A phenylalanine on a loop of the target sits at the centre of this site, ringed by nanobody side chains. The target is the N-terminal component of the sorbitol (glucitol)-specific IIB protein of the PTS system. Every complex here is modelled, and every binding outcome is a prediction rather than a measurement.

Target sequence: MAFNKVKIVKGSGGWGGPLIIEPTEKKNKVVYVTGGAKPETAVKIAELTGCELIDGFSQGVKDDEIACVIINCGGTLRCGIYPQKKIPTINIMKTGKSGPLAMFIKEDIYVSGVKPTNVEQL

Starting nanobody: QLQLVESGGGLVQAGGSMRLSCAASGFIEDYLMGWHRQAPGKQRELVAKILDGGTYYDDSVKGRFTISRDNTKNTVYLQMNSLKVEDTAVYYCAAQDDSEDEIKLYWGQGTQVTVSS

Numbering runs sequentially along each chain, with no antibody scheme. The phenylalanine is target F57, surrounded by binder L32, H36, L46, K49, A94, Q96 and L105. CDR2 lies along the target's T34–A37 loop, while CDR3 reaches target V61 and D63 and the helical residues R78, Y82 and K85.

## Candidate 1: G54T/Q96Y

Binder G54 in CDR2 only grazes target G35, while Q96 in CDR3 rests on target F57 and hydrogen-bonds to R78. With G54T/Q96Y applied, predicted binding is greatly reduced, so the starting design remains the parent, the best so far. T54 meets target G35, and Y96 contacts target V33, F57 and R78, its hydrogen bond now going to Y82. Binder D30 and A94 lose packing, so the larger side chains may displace their neighbours.

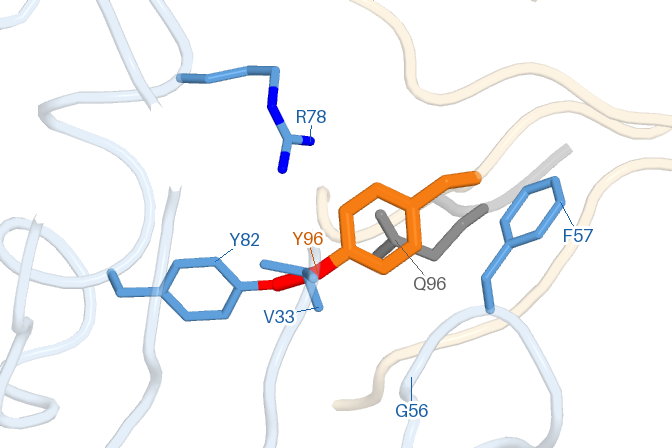
Q96Y beside target V33, F57, R78 and Y82, with the old side chain gray, the new one orange and target residues blue. These views use one predicted model apiece and draw its polar contacts as dashes; some don't hold up in repeat predictions, and the text doesn't count them.

## Candidate 2: M33A

Binder M33 in CDR1 scarcely reaches target F57. The prediction for M33A reads: probably a worse binder, and the parent stays. Alanine is just as marginal a contact, and binder L105 gains target S58, so the contacts do not explain the loss.

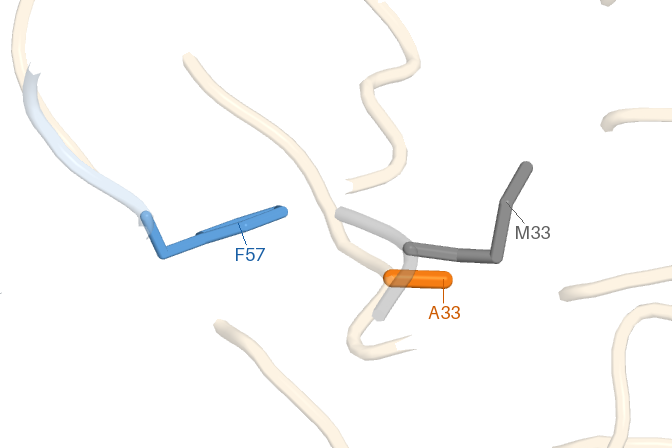
M33A beside target F57.

## Candidate 3: Y56R

Binder Y56 makes a main-chain hydrogen bond with target G35 and lies over G36 and A37. If you make Y56R, predicted binding goes down, and the change is dropped. Arginine keeps the hydrogen bond but loses target A37. A flat ring probably covers these small residues better than a flexible, charged chain.

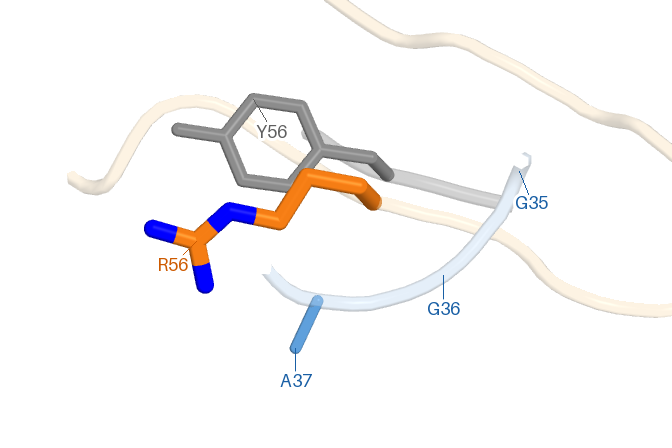
Y56R against target G35, G36 and A37.

## Candidate 4: D30G/L32I/D52L

Binder D30 touches target L77 and R78, L32 sits against target V33 and F57, and D52 brushes target N72 and T76. D30G/L32I/D52L is predicted to render the binder far less potent than the parent. The model cannot place it reliably, so there are no new contacts to interpret and no single change to blame.

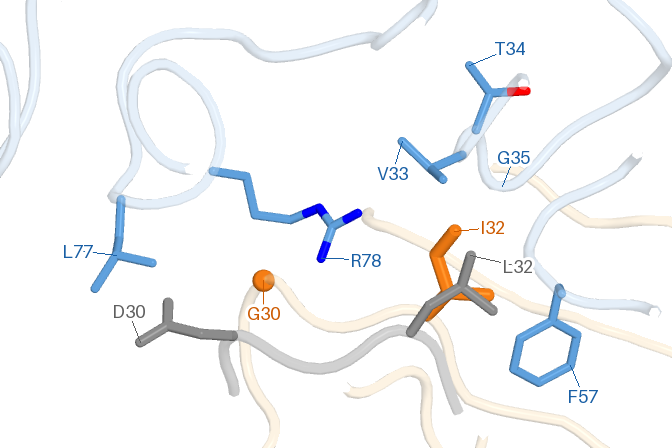
L32I and D30G with target V33, F57, L77 and R78.

## Candidate 5: A94T/S99D/D101T

In CDR3, A94 touches target F57, while S99 and D101 form backbone hydrogen bonds with target K85 and D63, respectively. With A94T/S99D/D101T applied, binding is expected to be much weaker, and the parent stands. No dependable arrangement emerges. A branched threonine might crowd the phenylalanine, but that is conjecture.

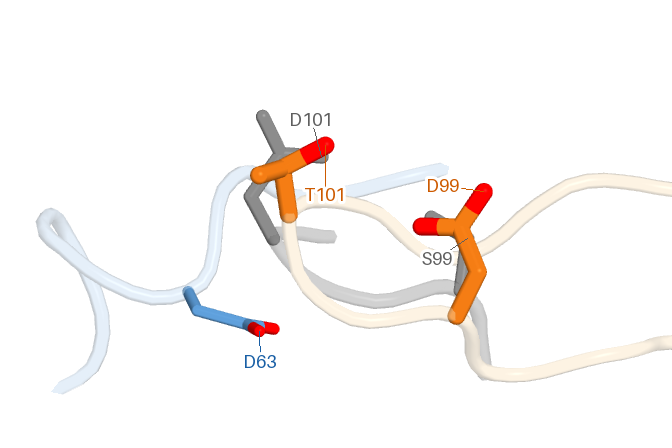
D101T and S99D with target D63.

## Candidate 6: S99F/D101R/L105I

Binder S99 and D101, with those same backbone bonds, now change alongside L105, which leans on target F57 and Q59. S99F/D101R/L105I is computed to be a poorer binder and is set aside. R101 keeps the bond to target D63 and I105 adds target S58, but F99 hardly reaches target K85. Binder E102 also loses its backbone bonds, suggesting a less settled loop tip.

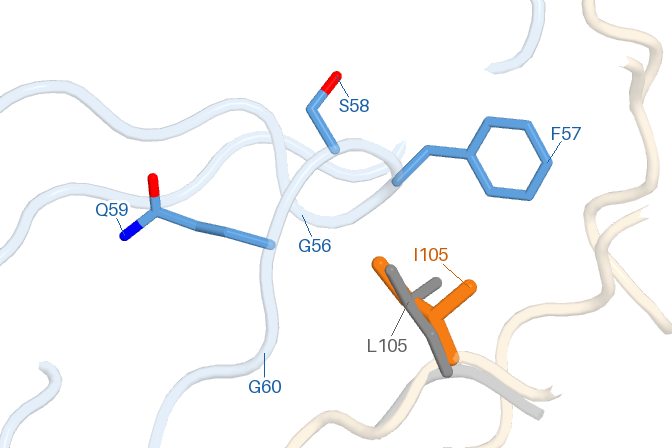
L105I beside target F57, S58 and Q59.

## Candidate 7: G54E/Y56W

Binder G54 offers target G35 very little, while Y56 covers target G35 through A37. If you make G54E/Y56W, predicted binding goes up, and this becomes the parent. W56 preserves the tyrosine's contacts with a broader ring. E54 lies along target G35 and G36, hydrogen-bonding to the G36 backbone and to N72. Fuller coverage of the glycine loop is a plausible reason, though the credit belongs to the pair.

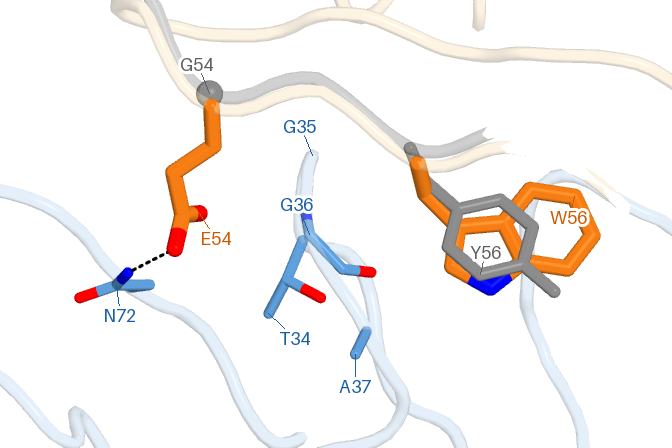
Y56W and G54E with target G35, G36, A37 and N72.

## Candidate 8: A94K

Binder A94 has only a methyl group to set against target F57. A94K may, by prediction, render the binder more potent, and it is carried forward. Lysine still contacts F57 and now hydrogen-bonds to its backbone, a job suited to a long aliphatic stem with a polar tip. Binder D52 also engages target T76. These gains apparently outweigh losses that include binder H36's bond to the F57 backbone and binder K49's salt bridge to target D55.

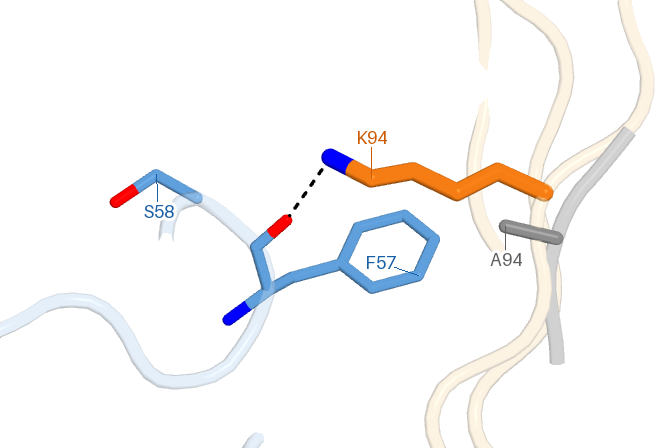
A94K beside target F57 and S58.

## Candidate 9: K94Y/E102N

Binder K94 holds target F57, and E102 now rests against target K62. With K94Y/E102N applied, modelled binding is sharply reduced, and neither change is kept. The complex is too uncertain to read, though a rigid tyrosine may not fit where lysine can bend.

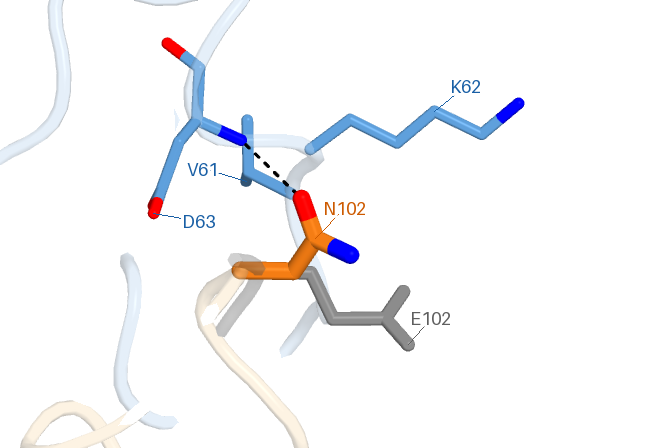
E102N with target V61, K62 and D63.

## Candidate 10: M33A/Q96N/S99R

Binder M33 and S99 skim target F57 and K85, respectively, while Q96 contacts target F57 and bonds to the backbone of G56. The forecast for M33A/Q96N/S99R reads: probably a better binder, and it becomes the parent. N96 keeps the hydrogen bond but leaves the phenylalanine, and A33 and R99 remain peripheral. These contacts do not account for the gain, and M33A alone is unfavourable in the starting design.

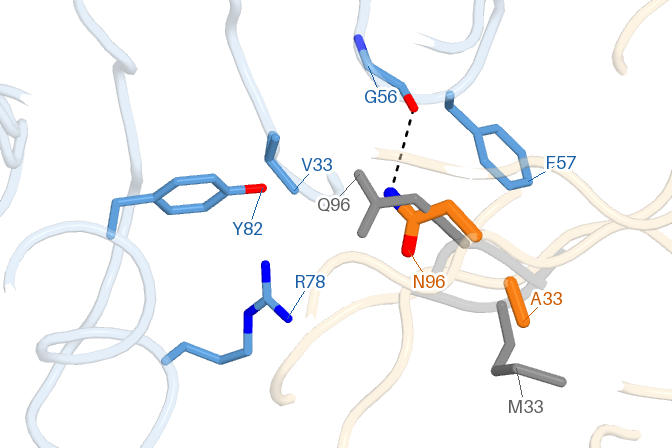
Q96N and M33A with target G56, F57 and R78.

## Candidate 11: A33V/W56Y/K94A

Binder A33 is at the fringe of target F57, W56 covers the target's glycine loop, and K94 bonds to the F57 backbone. If you make A33V/W56Y/K94A, predicted binding falls steeply, so the parent holds. V33 and Y56 keep their predecessors' contacts, but A94 loses the hydrogen bond. Binder H36 and K49 regain their earlier polar contacts while D52 loses its bond to target T76. Undoing the lysine's arrangement probably contributes.

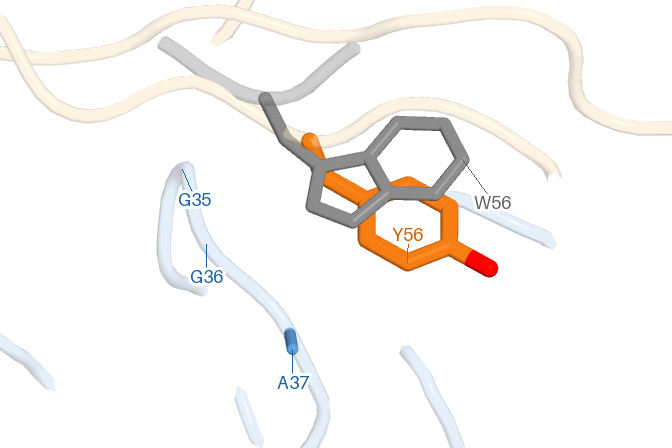
W56Y against target G35, G36 and A37.

## Candidate 12: K94N/D101R/E102W

Binder K94 grips target F57, D101 pairs main chains with target D63, and E102 forms a salt bridge with target K62. K94N/D101R/E102W is expected to leave the binder far less potent, and is discarded. N94 retains both kinds of contact with F57, yet R101 and W102 make only glancing contact with the target. Losing the acidic tip's attachments is a likely cost, and the shorter side chain at 94 may be another.

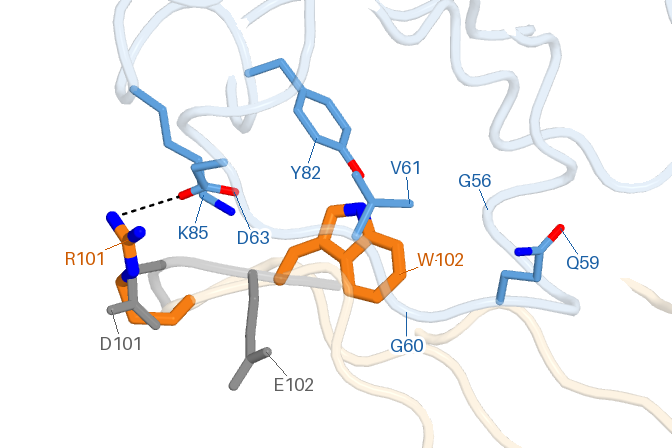
E102W and D101R with target V61, D63 and K85.

## Candidate 13: L51I/L105F

Binder L51 nestles against target V33, T34 and R78, and L105 spans target F57, S58 and Q59. With L51I/L105F applied, computed binding is greatly weakened, and both leucines stay. I51 trades target V33 for G35, F105 leaves target F57, and binder W56 loses its main-chain bond. Both replacements are hydrophobic, so shape seems to be the difficulty.

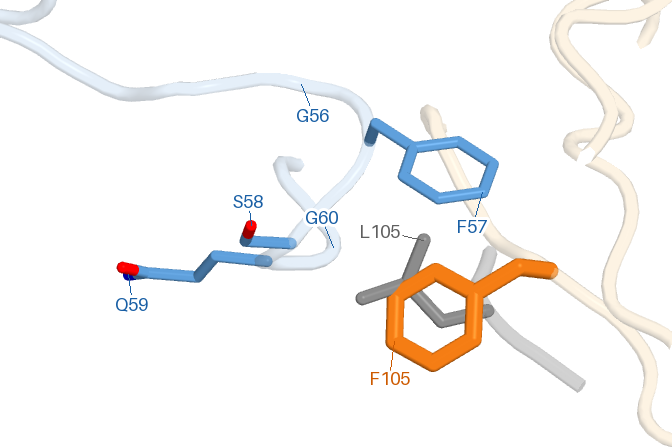
L105F beside target F57, S58 and Q59.

## Candidate 14: D30S/L32D/G34D

In CDR1, D30 contacts target R78, L32 contacts target F57, and binder G34 just reaches that phenylalanine. D30S/L32D/G34D comes out of the modelling as a much worse binder and goes no further. There is no trustworthy pose, but carboxylates buried beside an aromatic ring would presumably pay heavily for shedding water.

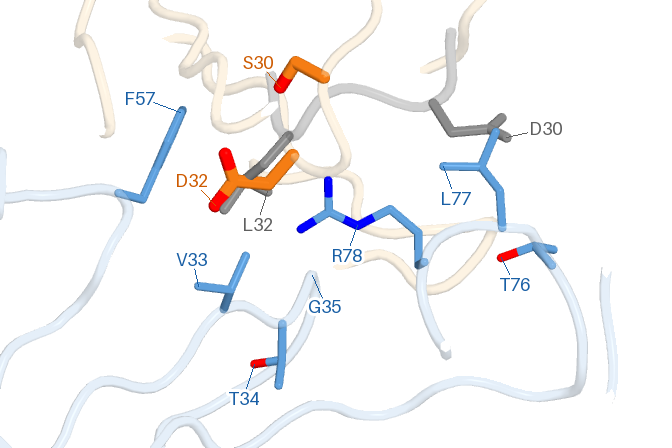
L32D and D30S, laid onto the parent's pose, with target V33, F57 and R78.

## Candidate 15: K49Y/E100Y

Binder K49 bonds to the backbones of target T34 and G36 and touches G35 and F57, while binder E100 has a backbone bond to target K85. If you make K49Y/E100Y, expected binding drops a long way, and the parent is retained. Y100 keeps its bond, but Y49 loses its hydrogen bonds and the phenylalanine. That makes position 49 the likelier cause, since tyrosine is a poor substitute for an amine reaching backbone carbonyls.

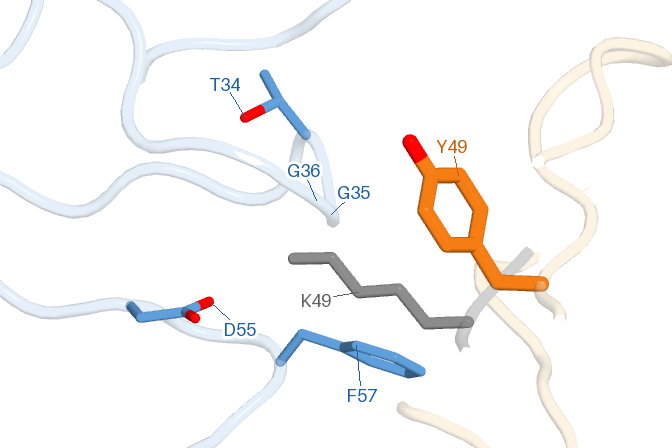
K49Y with target T34, G35, G36 and F57.

## Candidate 16: K94A/D98H

Binder K94 bonds to target F57, while D98 forms a salt bridge with target R78 and hydrogen bonds with Y82 and K85. K94A/D98H is predicted to make the binder much less potent, and is not kept. H98 sits among target I81, Y82 and K85 and bonds to D63, but the aspartate's polar links are gone, as is the hydrogen bond from 94. Either loss could matter.

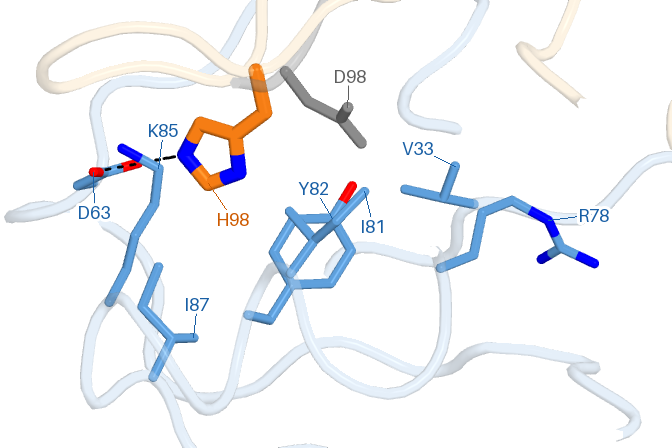
D98H with target D63, R78, I81, Y82 and K85.

## Candidate 17: A33M/E54G/N96Q

Binder A33 grazes target F57, E54 bonds to target G35, G36 and N72, and N96 bonds to target G56. With A33M/E54G/N96Q applied, predicted binding is roughly maintained, and the parent is unchanged. M33 stays marginal, G54 gives up the glutamate's bonds, and Q96 regains target F57. Unless these effects cancel, the three positions contribute little to the earlier gains, which points indirectly to binder W56 and R99.

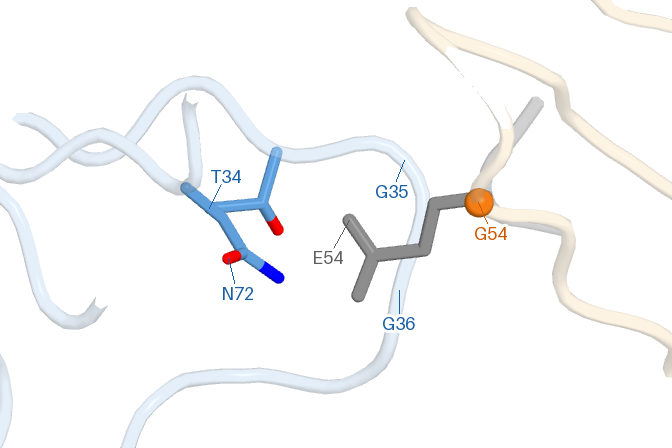
E54G with target G35, G36 and N72.

## What the target wants

The best design is candidate 10, which carries M33A/G54E/Y56W/A94K/Q96N/S99R. It is predicted to bind far better than the start, with a confidently modelled interface.

Final nanobody: QLQLVESGGGLVQAGGSMRLSCAASGFIEDYLAGWHRQAPGKQRELVAKILDGETWYDDSVKGRFTISRDNTKNTVYLQMNSLKVEDTAVYYCKANDDREDEIKLYWGQGTQVTVSS

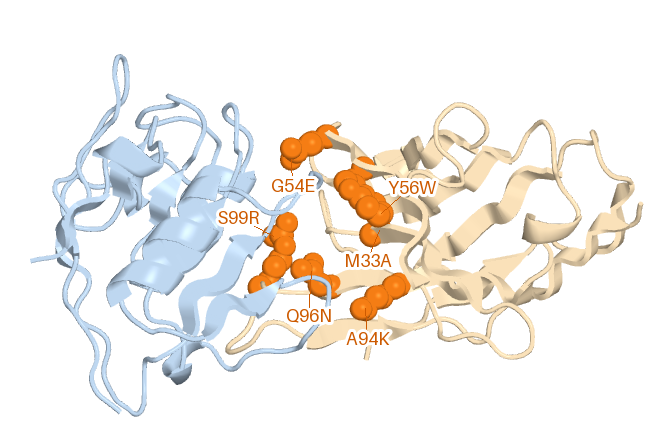
The whole final complex, with the target pale blue, the binder pale orange and side chains that differ from the start as orange spheres.

The predictions favour aliphatic packing around target F57, supplied by binder L32, L46 and L105, together with a lysine at 94 that also reaches its backbone. A94K is the only gain isolated by a single change. Along the target's glycine loop, they favour binder K49 for hydrogen bonds, L51 for shape and an aromatic ring at 56, with tryptophan in the best design. In CDR3, they favour acidic D98 and E102 opposite target R78 and K62, with the nearby main-chain bonds intact. Binder positions 33, 54 and 96 can revert together at little predicted cost.

The predictions argue against arginine at binder 56 and, less certainly because the changes come in groups, against acids at 32 and 34, aromatic replacements at 49, 94, 96 or 105, and removing either CDR3 salt bridge.